Designing a minibinder for a pneumococcal ZmpA/ZmpB/ZmpC family protein

The target is a ZmpA/ZmpB/ZmpC family metallo-endopeptidase-related protein from Streptococcus pneumoniae, possibly a single domain of it.

Target sequence: EYIHYIEKPVPKVNNVYYNFNELVRDMQEHPNDEFKLGADLNATNVSAFGKSYVTKDFKGKLLSDGDNHYTIHNLSRPLFGNVIGGTIKNINLGNVDINMPLANQV

Starting binder: MTKKFKIKDKKGNSAELEIEITDDSTRLRGKVSINDEITFDEDDAEADIELDPDAEPSDELLNQLIKYVLKKFKIV

Co-folded model of the target and the binder:
């Protein structure tokens, strides 16, 4: 039985991202898709879906558009909780500053 | 306690990280460059990698070490 995990996606005219909050939102919603940076992005003050920015298992592709090497600045949490078969290409992470409290810290 | 990693392969992939462990938390700071395509799998954080500090490791070993560090410390 071929049941319909192939929903027609909402048309996405542009898979190139210029701000981090939209990138995170869309990677969380479509973790098997391809996502491209069109500029350096800034993670400052962007809400995460959990202990990482993206909590769904990421199986897609994250890269810079063209032959560029764009940077995501200021990650304060892991970008992904889990990357399982996903790929990353031509991406820099700058000023990473992740603070992970120890377990049982109440 | 503080651990530092400075890892660069010949393809331009690099991780330059400082991990500060205190009684209350672990803080990871640094920068990463992924210049080639890297595919990550769940077992990358379990690699058993031995380094000789007096010898230059192979480029393949450096690539494996970068994947290990990025997955082990959940940067990606």
């Amino acid at each position: 039985e071929y049941i319909h995990y192939i929903e027609k996606p909402v048309p996405k005219v542009n898979n190139v991202y210029y701000n981090f909050n939209e990138l995170v939102r869309d990677m969380q919603e479509h973790p098997n898709d391809e996502f491209k940076l069109g500029a350096d992005l800034n993670a400052t003050n962007v809400s995460a879906f959990g202990k990482s920015y993206v909590t769904k298992d990421f199986k897609g592709k994250l890269l810079s558009d063209g032959d560029n090497h764009y940077t995501i600045h200021n990650l304060s949490r892991p970008l992904f909780g889990n990357v399982i078969g996903g790929t990353i290409k031509n991406i820099n992470l700058g000023n990473v500053d992740i603070n992970m409290p120890l377990a049982n810290q109440v | 306690m503080t651990k530092k990693f400075k890892i660069k392969d010949k393809k331009g992939n690099s991780a330059e990280l400082e991990i500060e462990i205190t009684d209350d938390s672990t803080r990871l700071r640094g920068k990463v460059s992924i210049n080639d395509e890297i595919t990550f799998d769940e077992d990358d954080a379990e690699a058993d990698i031995e380094l000789d500090p007096d010898a230059e490791p192979s480029d393949e070993l450096l690539n494996q070490l970068i994947k290990y560090v990025l997955k082990k410390f959940k940067i990606v």

All structures and binding effects here are computed predictions, with no experimental measurements behind them.

1. T26S+F40L. Binder T26, in strand 3, pairs its backbone with target M100 and packs against it. F40, in strand 4, pairs with target G85 and G86 and rests on V83 and I88. The mutant scores level with the starting design, which remains the baseline. The smaller side chains lose their packing on M100 and I88, while binder R27 gains contact with target N99. All the backbone hydrogen bonds at the mutated positions survive, which may explain the tolerance.

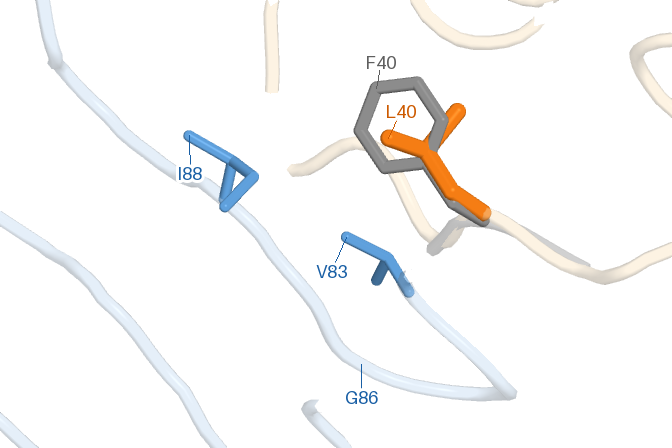
F40L near target V83, G86 and I88; in close-ups the old side chain is gray, the new one orange and the target's residues blue. These views use one predicted model apiece and draw its polar contacts as dashes; only those that persist from model to model count as bonds in the text.

2. T22S. Binder T22 lies in strand 2 and has no steady contact with the target. Predicted affinity is essentially unchanged, and the mutation is not kept. S22 only grazes target L102, while binder T26 picks up a hydrogen bond and packing with Q105. A methyl group this peripheral probably matters little.

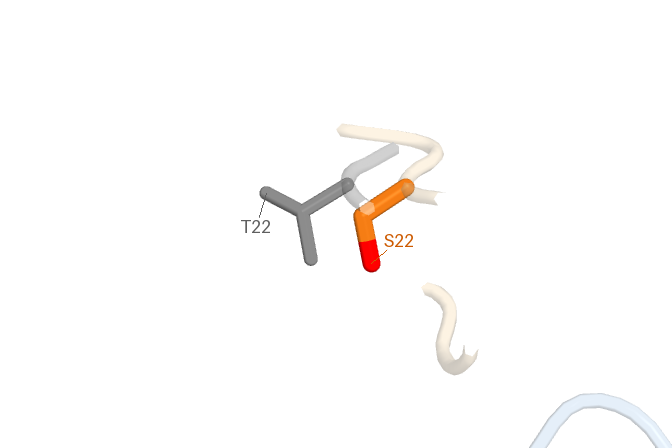
T22S, with no target residue close enough to be drawn.

3. D24P+E37L+I38F. Binder loop residue D24 makes a backbone hydrogen bond with target L102. In strand 4, E37 forms a salt bridge with target K61 and lies against T87 and K89, while I38 pairs with I88. Predicted affinity falls sharply. The model cannot place this binder reliably, so there are no new contacts to read. Proline lacks a backbone NH, leucine cannot form a salt bridge, and phenylalanine adds bulk; any of these could contribute.

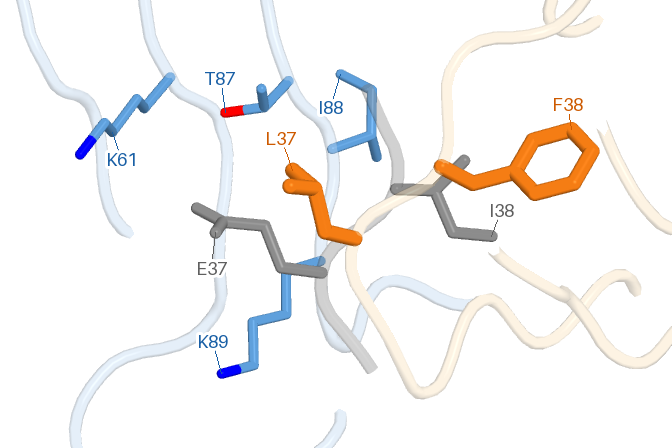
E37L and I38F with target K61, T87, I88 and K89.

4. K74L. Binder K74, in the C-terminal loop, leans on target P78. This mutation is expected to hurt. L74 pairs with the backbone of target L79 and F80 and packs on L79 and L93, and binder F73 reaches L93 and V96. Meanwhile, binder K71 loses its hydrogen bonds to N82 and V83, and T39 leaves G85. Leucine seems to draw the tail into another arrangement, whose hydrophobic contacts do not repay what is lost.

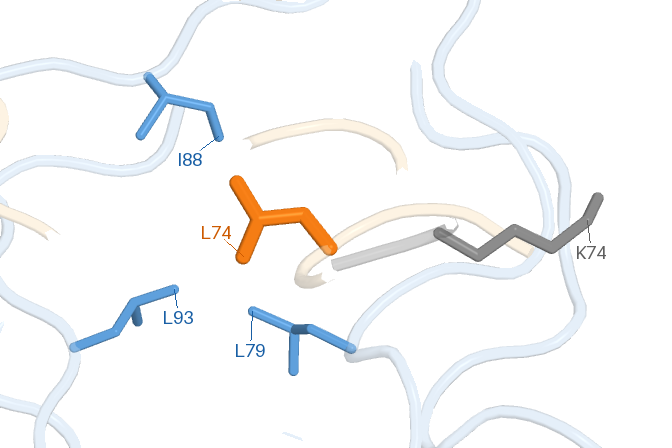
K74L with target L79, I88 and L93, the old binder superimposed on the new pose.

5. L28V. Binder L28 sits in strand 3, hydrogen-bonded through its backbone to target I98. The mutant is predicted to boost binding and becomes the baseline. V28 keeps that pairing, and binder K74 now packs on target M100. Valine branches at its beta carbon and favors strand geometry, so it may steady the paired strand while leaving more room for the tail.

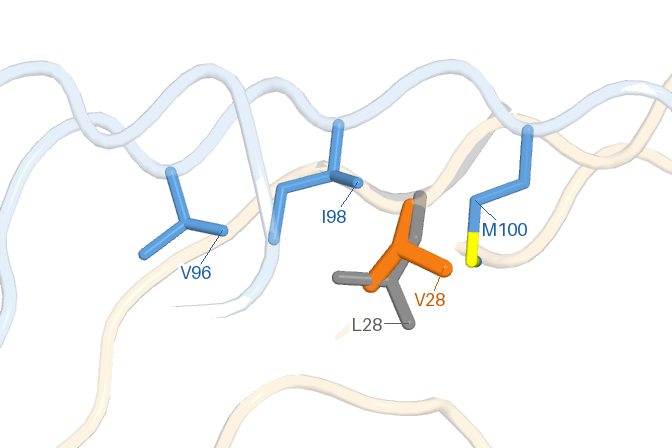
L28V beside target V96, I98 and M100.

6. I75F. In the binder's tail, I75 pairs its backbone with target L79. The mutant scores below the baseline. The new ring packs on target L93, V96 and I98, but the L79 pairing disappears. Binder K74 also leaves M100, and T39 and D41 lose contact with G85. Accommodating the ring probably displaces the tail, showing how extra hydrophobic contact can come at the expense of backbone pairing.

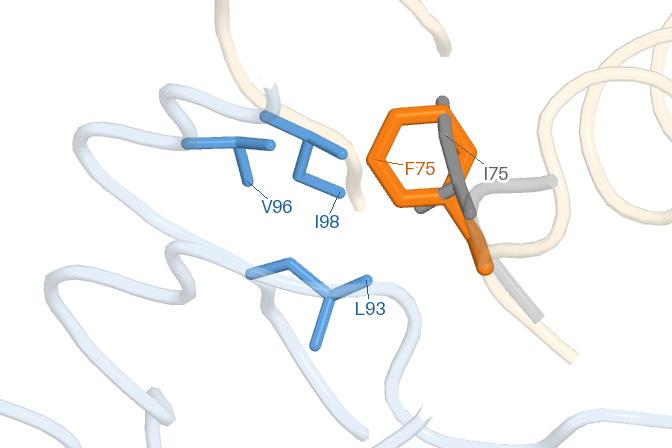
I75F with target L93, V96 and I98.

7. K74R. Binder K74 now rests on both P78 and M100 of the target. The model finds this mutant about as likely to bind as the baseline, which stays. R74 preserves both contacts, although binder D41 loses its hydrogen bond to G85. Together with K74L, this suggests that a long, flexible side chain with a charged tip suits the position better than a branched hydrophobic one.

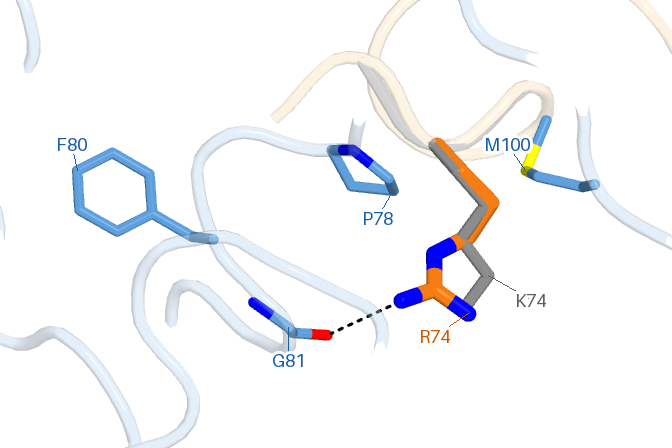
K74R among target P78, F80, G81 and M100.

8. I34L. Binder I34, in strand 3, packs on target I88 and pairs with N90 and I91. No real change in binding is predicted, so isoleucine stays. L34 makes the same contacts. The site appears to accept either branching pattern in a hydrophobic side chain of this size.

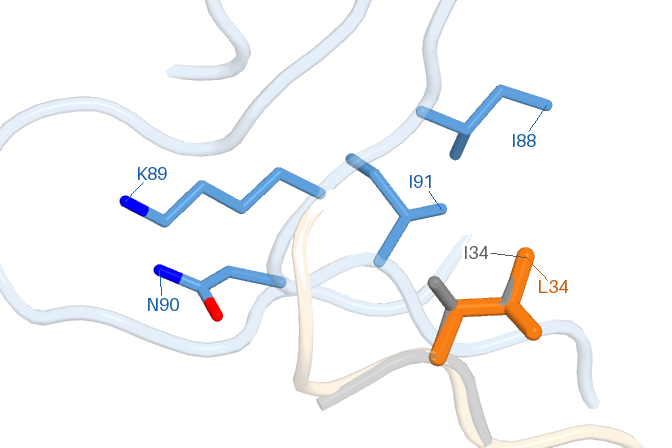
I34L alongside target I88, K89, N90 and I91.

9. D36S+V76I. Binder loop residue D36 only brushes target I88, K89 and N90, while the terminal V76 packs on I88. Predicted affinity rises, and both mutations join L28V in the baseline. S36 remains at the fringe, and I76 still packs on I88. Elsewhere, binder T26 gains a hydrogen bond to Q105 and E37 loses its packing on T87. Isoleucine may fill the hydrophobic site more fully, but the contacts do not clearly explain the gain or say which mutation causes it.

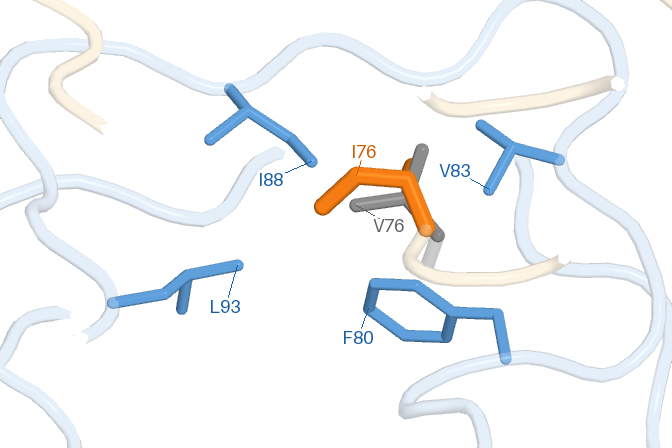
V76I with target F80, V83, I88 and L93.

10. S25D+S36Y+D41N. In this baseline, binder S25 of strand 3 lightly touches target N99 through L102 and Q105, and S36 skims I88 through N90. D41, in strand 4, hydrogen-bonds to the backbone of target G85. The combination is predicted to diminish binding. D25 gains a hydrogen bond and packing with N99, Y36 finds no firm contact, and N41 loses the G85 bond. That loss could contribute, although K74R loses it without evident cost, so the cause remains open.

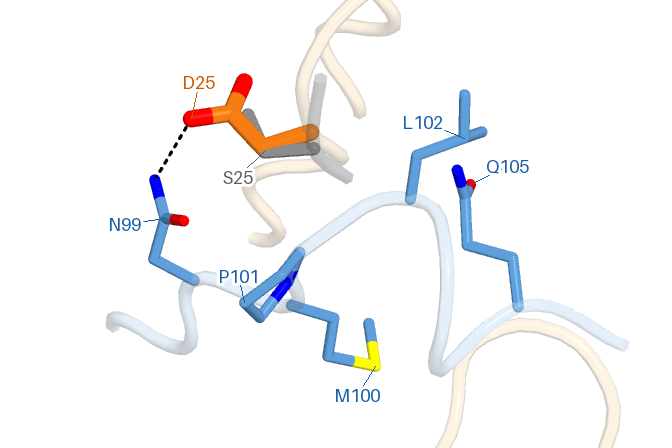
S25D near target N99, M100, P101, L102 and Q105.

11. G30A+S36N+D41G. Binder G30, midway along strand 3, pairs with target N95 and V96. S36 sits at the fringe, and D41 holds the backbone of G85. By the model, this mutant is less likely to bind. A30 packs on V96 but no longer pairs with N95, N36 stays peripheral, and G41 gives up the G85 bond. Even a methyl group may disturb the close approach at position 30, though the added flexibility at 41 is another candidate.

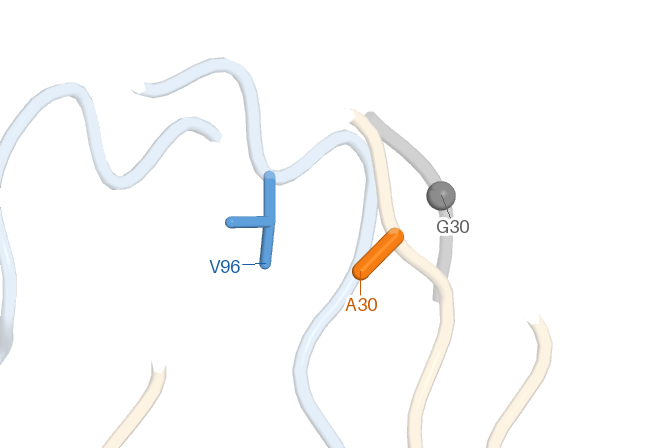
G30A next to target V96.

12. V28I+R29D+F40D. Binder V28 pairs with target I98, R29 lies against D97, and F40 covers V83 and I88 while pairing with G85 and G86. The mutant scores far below the baseline, and no trustworthy complex emerges. D29 would put a negative charge beside target D97, and D40 would put another on a hydrophobic patch. Both are plausible penalties, but neither can be separated from the other or from V28I.

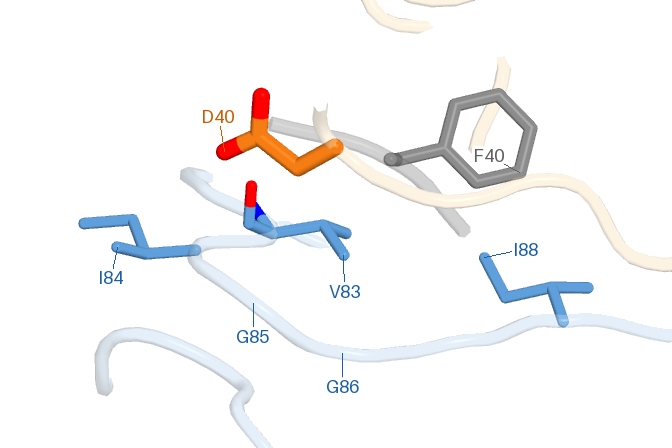
F40D with target V83, I84, G85, G86 and I88.

13. R27Q+R29F+F40Y. Binder R27, in strand 3, forms a salt bridge with target D97 and packs on N99. R29 also touches D97, and F40 rests on V83 and I88. These mutations are expected to hurt. Q27 hydrogen-bonds to D97, N99 and the I98 backbone, and F29 still packs on D97. Y40 loses I88, and its neighbor T39 comes away from G85 and T87. Removing both positive charges near D97 may cost more than neutral hydrogen bonds return, or tyrosine may unsettle strand 4.

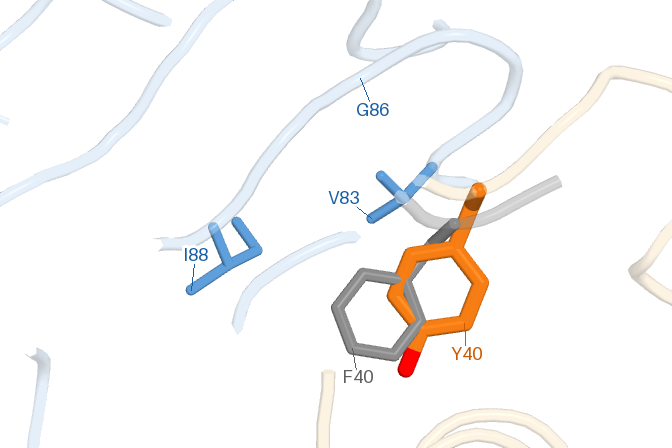
F40Y near target V83, G86 and I88.

14. R29K+I34E. Binder R29 packs on target D97, while I34 packs on I88 and pairs with N90 and I91. The model rates this mutant much less likely to bind and cannot settle on a binding mode. Lysine preserves the charge at 29, so suspicion falls mainly on glutamate, which would be costly to bury against I88. That reading agrees with the tolerance of I34L, although I34E is not tested alone.

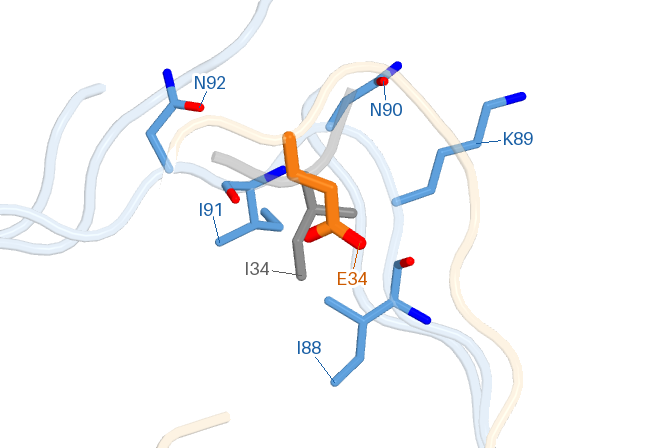
I34E with target I88, K89, N90, I91 and N92.

15. V32L+I76F. Binder V32, in strand 3, both pairs with and packs on target L93, and I76 touches I88. Predicted affinity falls steeply. L32 keeps its contacts, and F76 spreads across target L79, F80, I88, I91 and L93. However, binder I34 loses its packing on I88, and T39 loses G85 and T87. Both enlarged side chains meet L93, so they may overfill the space and push their neighbors away.

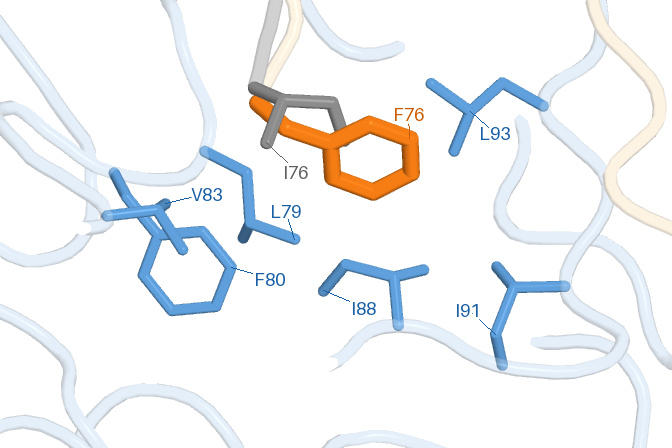
I76F among target L79, F80, V83, I88, I91 and L93.

16. R29M+F40L+I75V. Binder R29 lies against target D97, F40 packs on V83 and I88, and I75 pairs with L79. The mutant scores above the baseline and replaces it, carrying all three mutations forward. M29 still packs on D97, L40 keeps V83 and its backbone pairing but releases I88, and V75 holds L79. Binder N35, E37 and E42 gain packing on target H69, T87 and N82, respectively, while K71 loses its bond to V83. Trimmer side chains may let the binder settle more snugly. F40L makes no difference when paired with T26S, however, and no single mutation can be credited here.

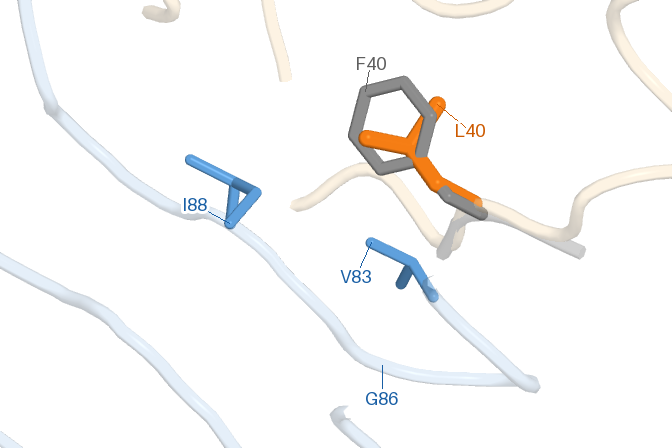
F40L beside target V83, G86 and I88.

17. R27K+V32L. Binder R27 supplies the salt bridge to target D97, and V32 pairs with and packs on L93. The pair is predicted to diminish binding greatly, so the baseline stands. K27 keeps the charge but loses the salt bridge, only grazing I98 and N99. L32 retains L93, while binder E37, D41 and E42 lose contacts with T87, G85 and N82. Arginine's reach may be important. Crowding is also plausible, since both mutants containing V32L fare very poorly, though it never appears alone.

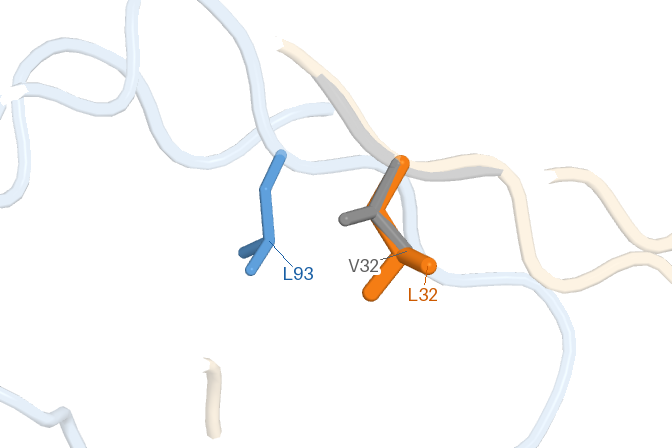
V32L against target L93.

The best design is mutant 16, which carries L28V+R29M+D36S+F40L+I75V+V76I. It scores far above the starting design, and its interface is modelled with confidence.

Final binder: MTKKFKIKDKKGNSAELEIEITDDSTRVMGKVSINSEITLDEDDAEADIELDPDAEPSDELLNQLIKYVLKKFKVI

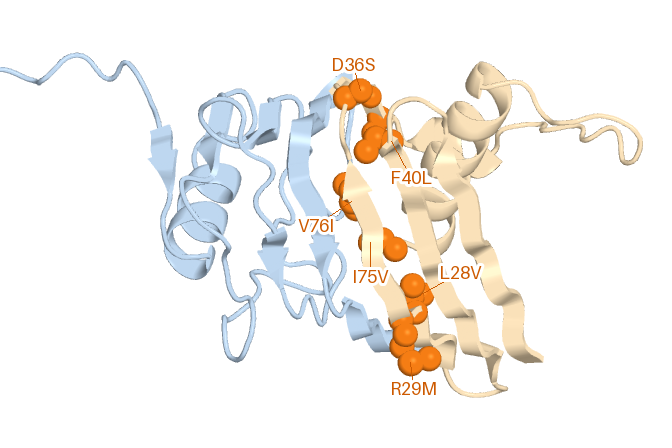
The whole final complex, with the target pale blue, the binder pale orange and side chains that differ from the start as orange spheres.

For this target, the predictions favor a binder built around backbone pairing. Binder residues 24 to 34 run along target L102 to N90, residues 38 to 42 pair with the stretch from I88 to V83, and tail residues 75 and 76 hold L79 and F80.

The favored hydrophobic side chains are modest in size: valine at binder positions 28, 32 and 75, isoleucine or leucine at 34, leucine or phenylalanine at 40, and isoleucine at 76, which finally packs on target F80, I88 and L93. Position 74 suits lysine or arginine against P78 and M100. The best design also retains G30, R27 for the salt bridge to D97, and D41 for the G85 backbone, while position 29 accepts uncharged methionine.

The predictions argue against leucine at 74 and phenylalanine at 75. Evidence from combined mutations also cautions against extra bulk at 30, 32 and 76, replacing R27, and acidic residues at 29, 34 or 40. New side-chain contacts appear worthwhile only when the existing pairing and neighboring contacts largely survive.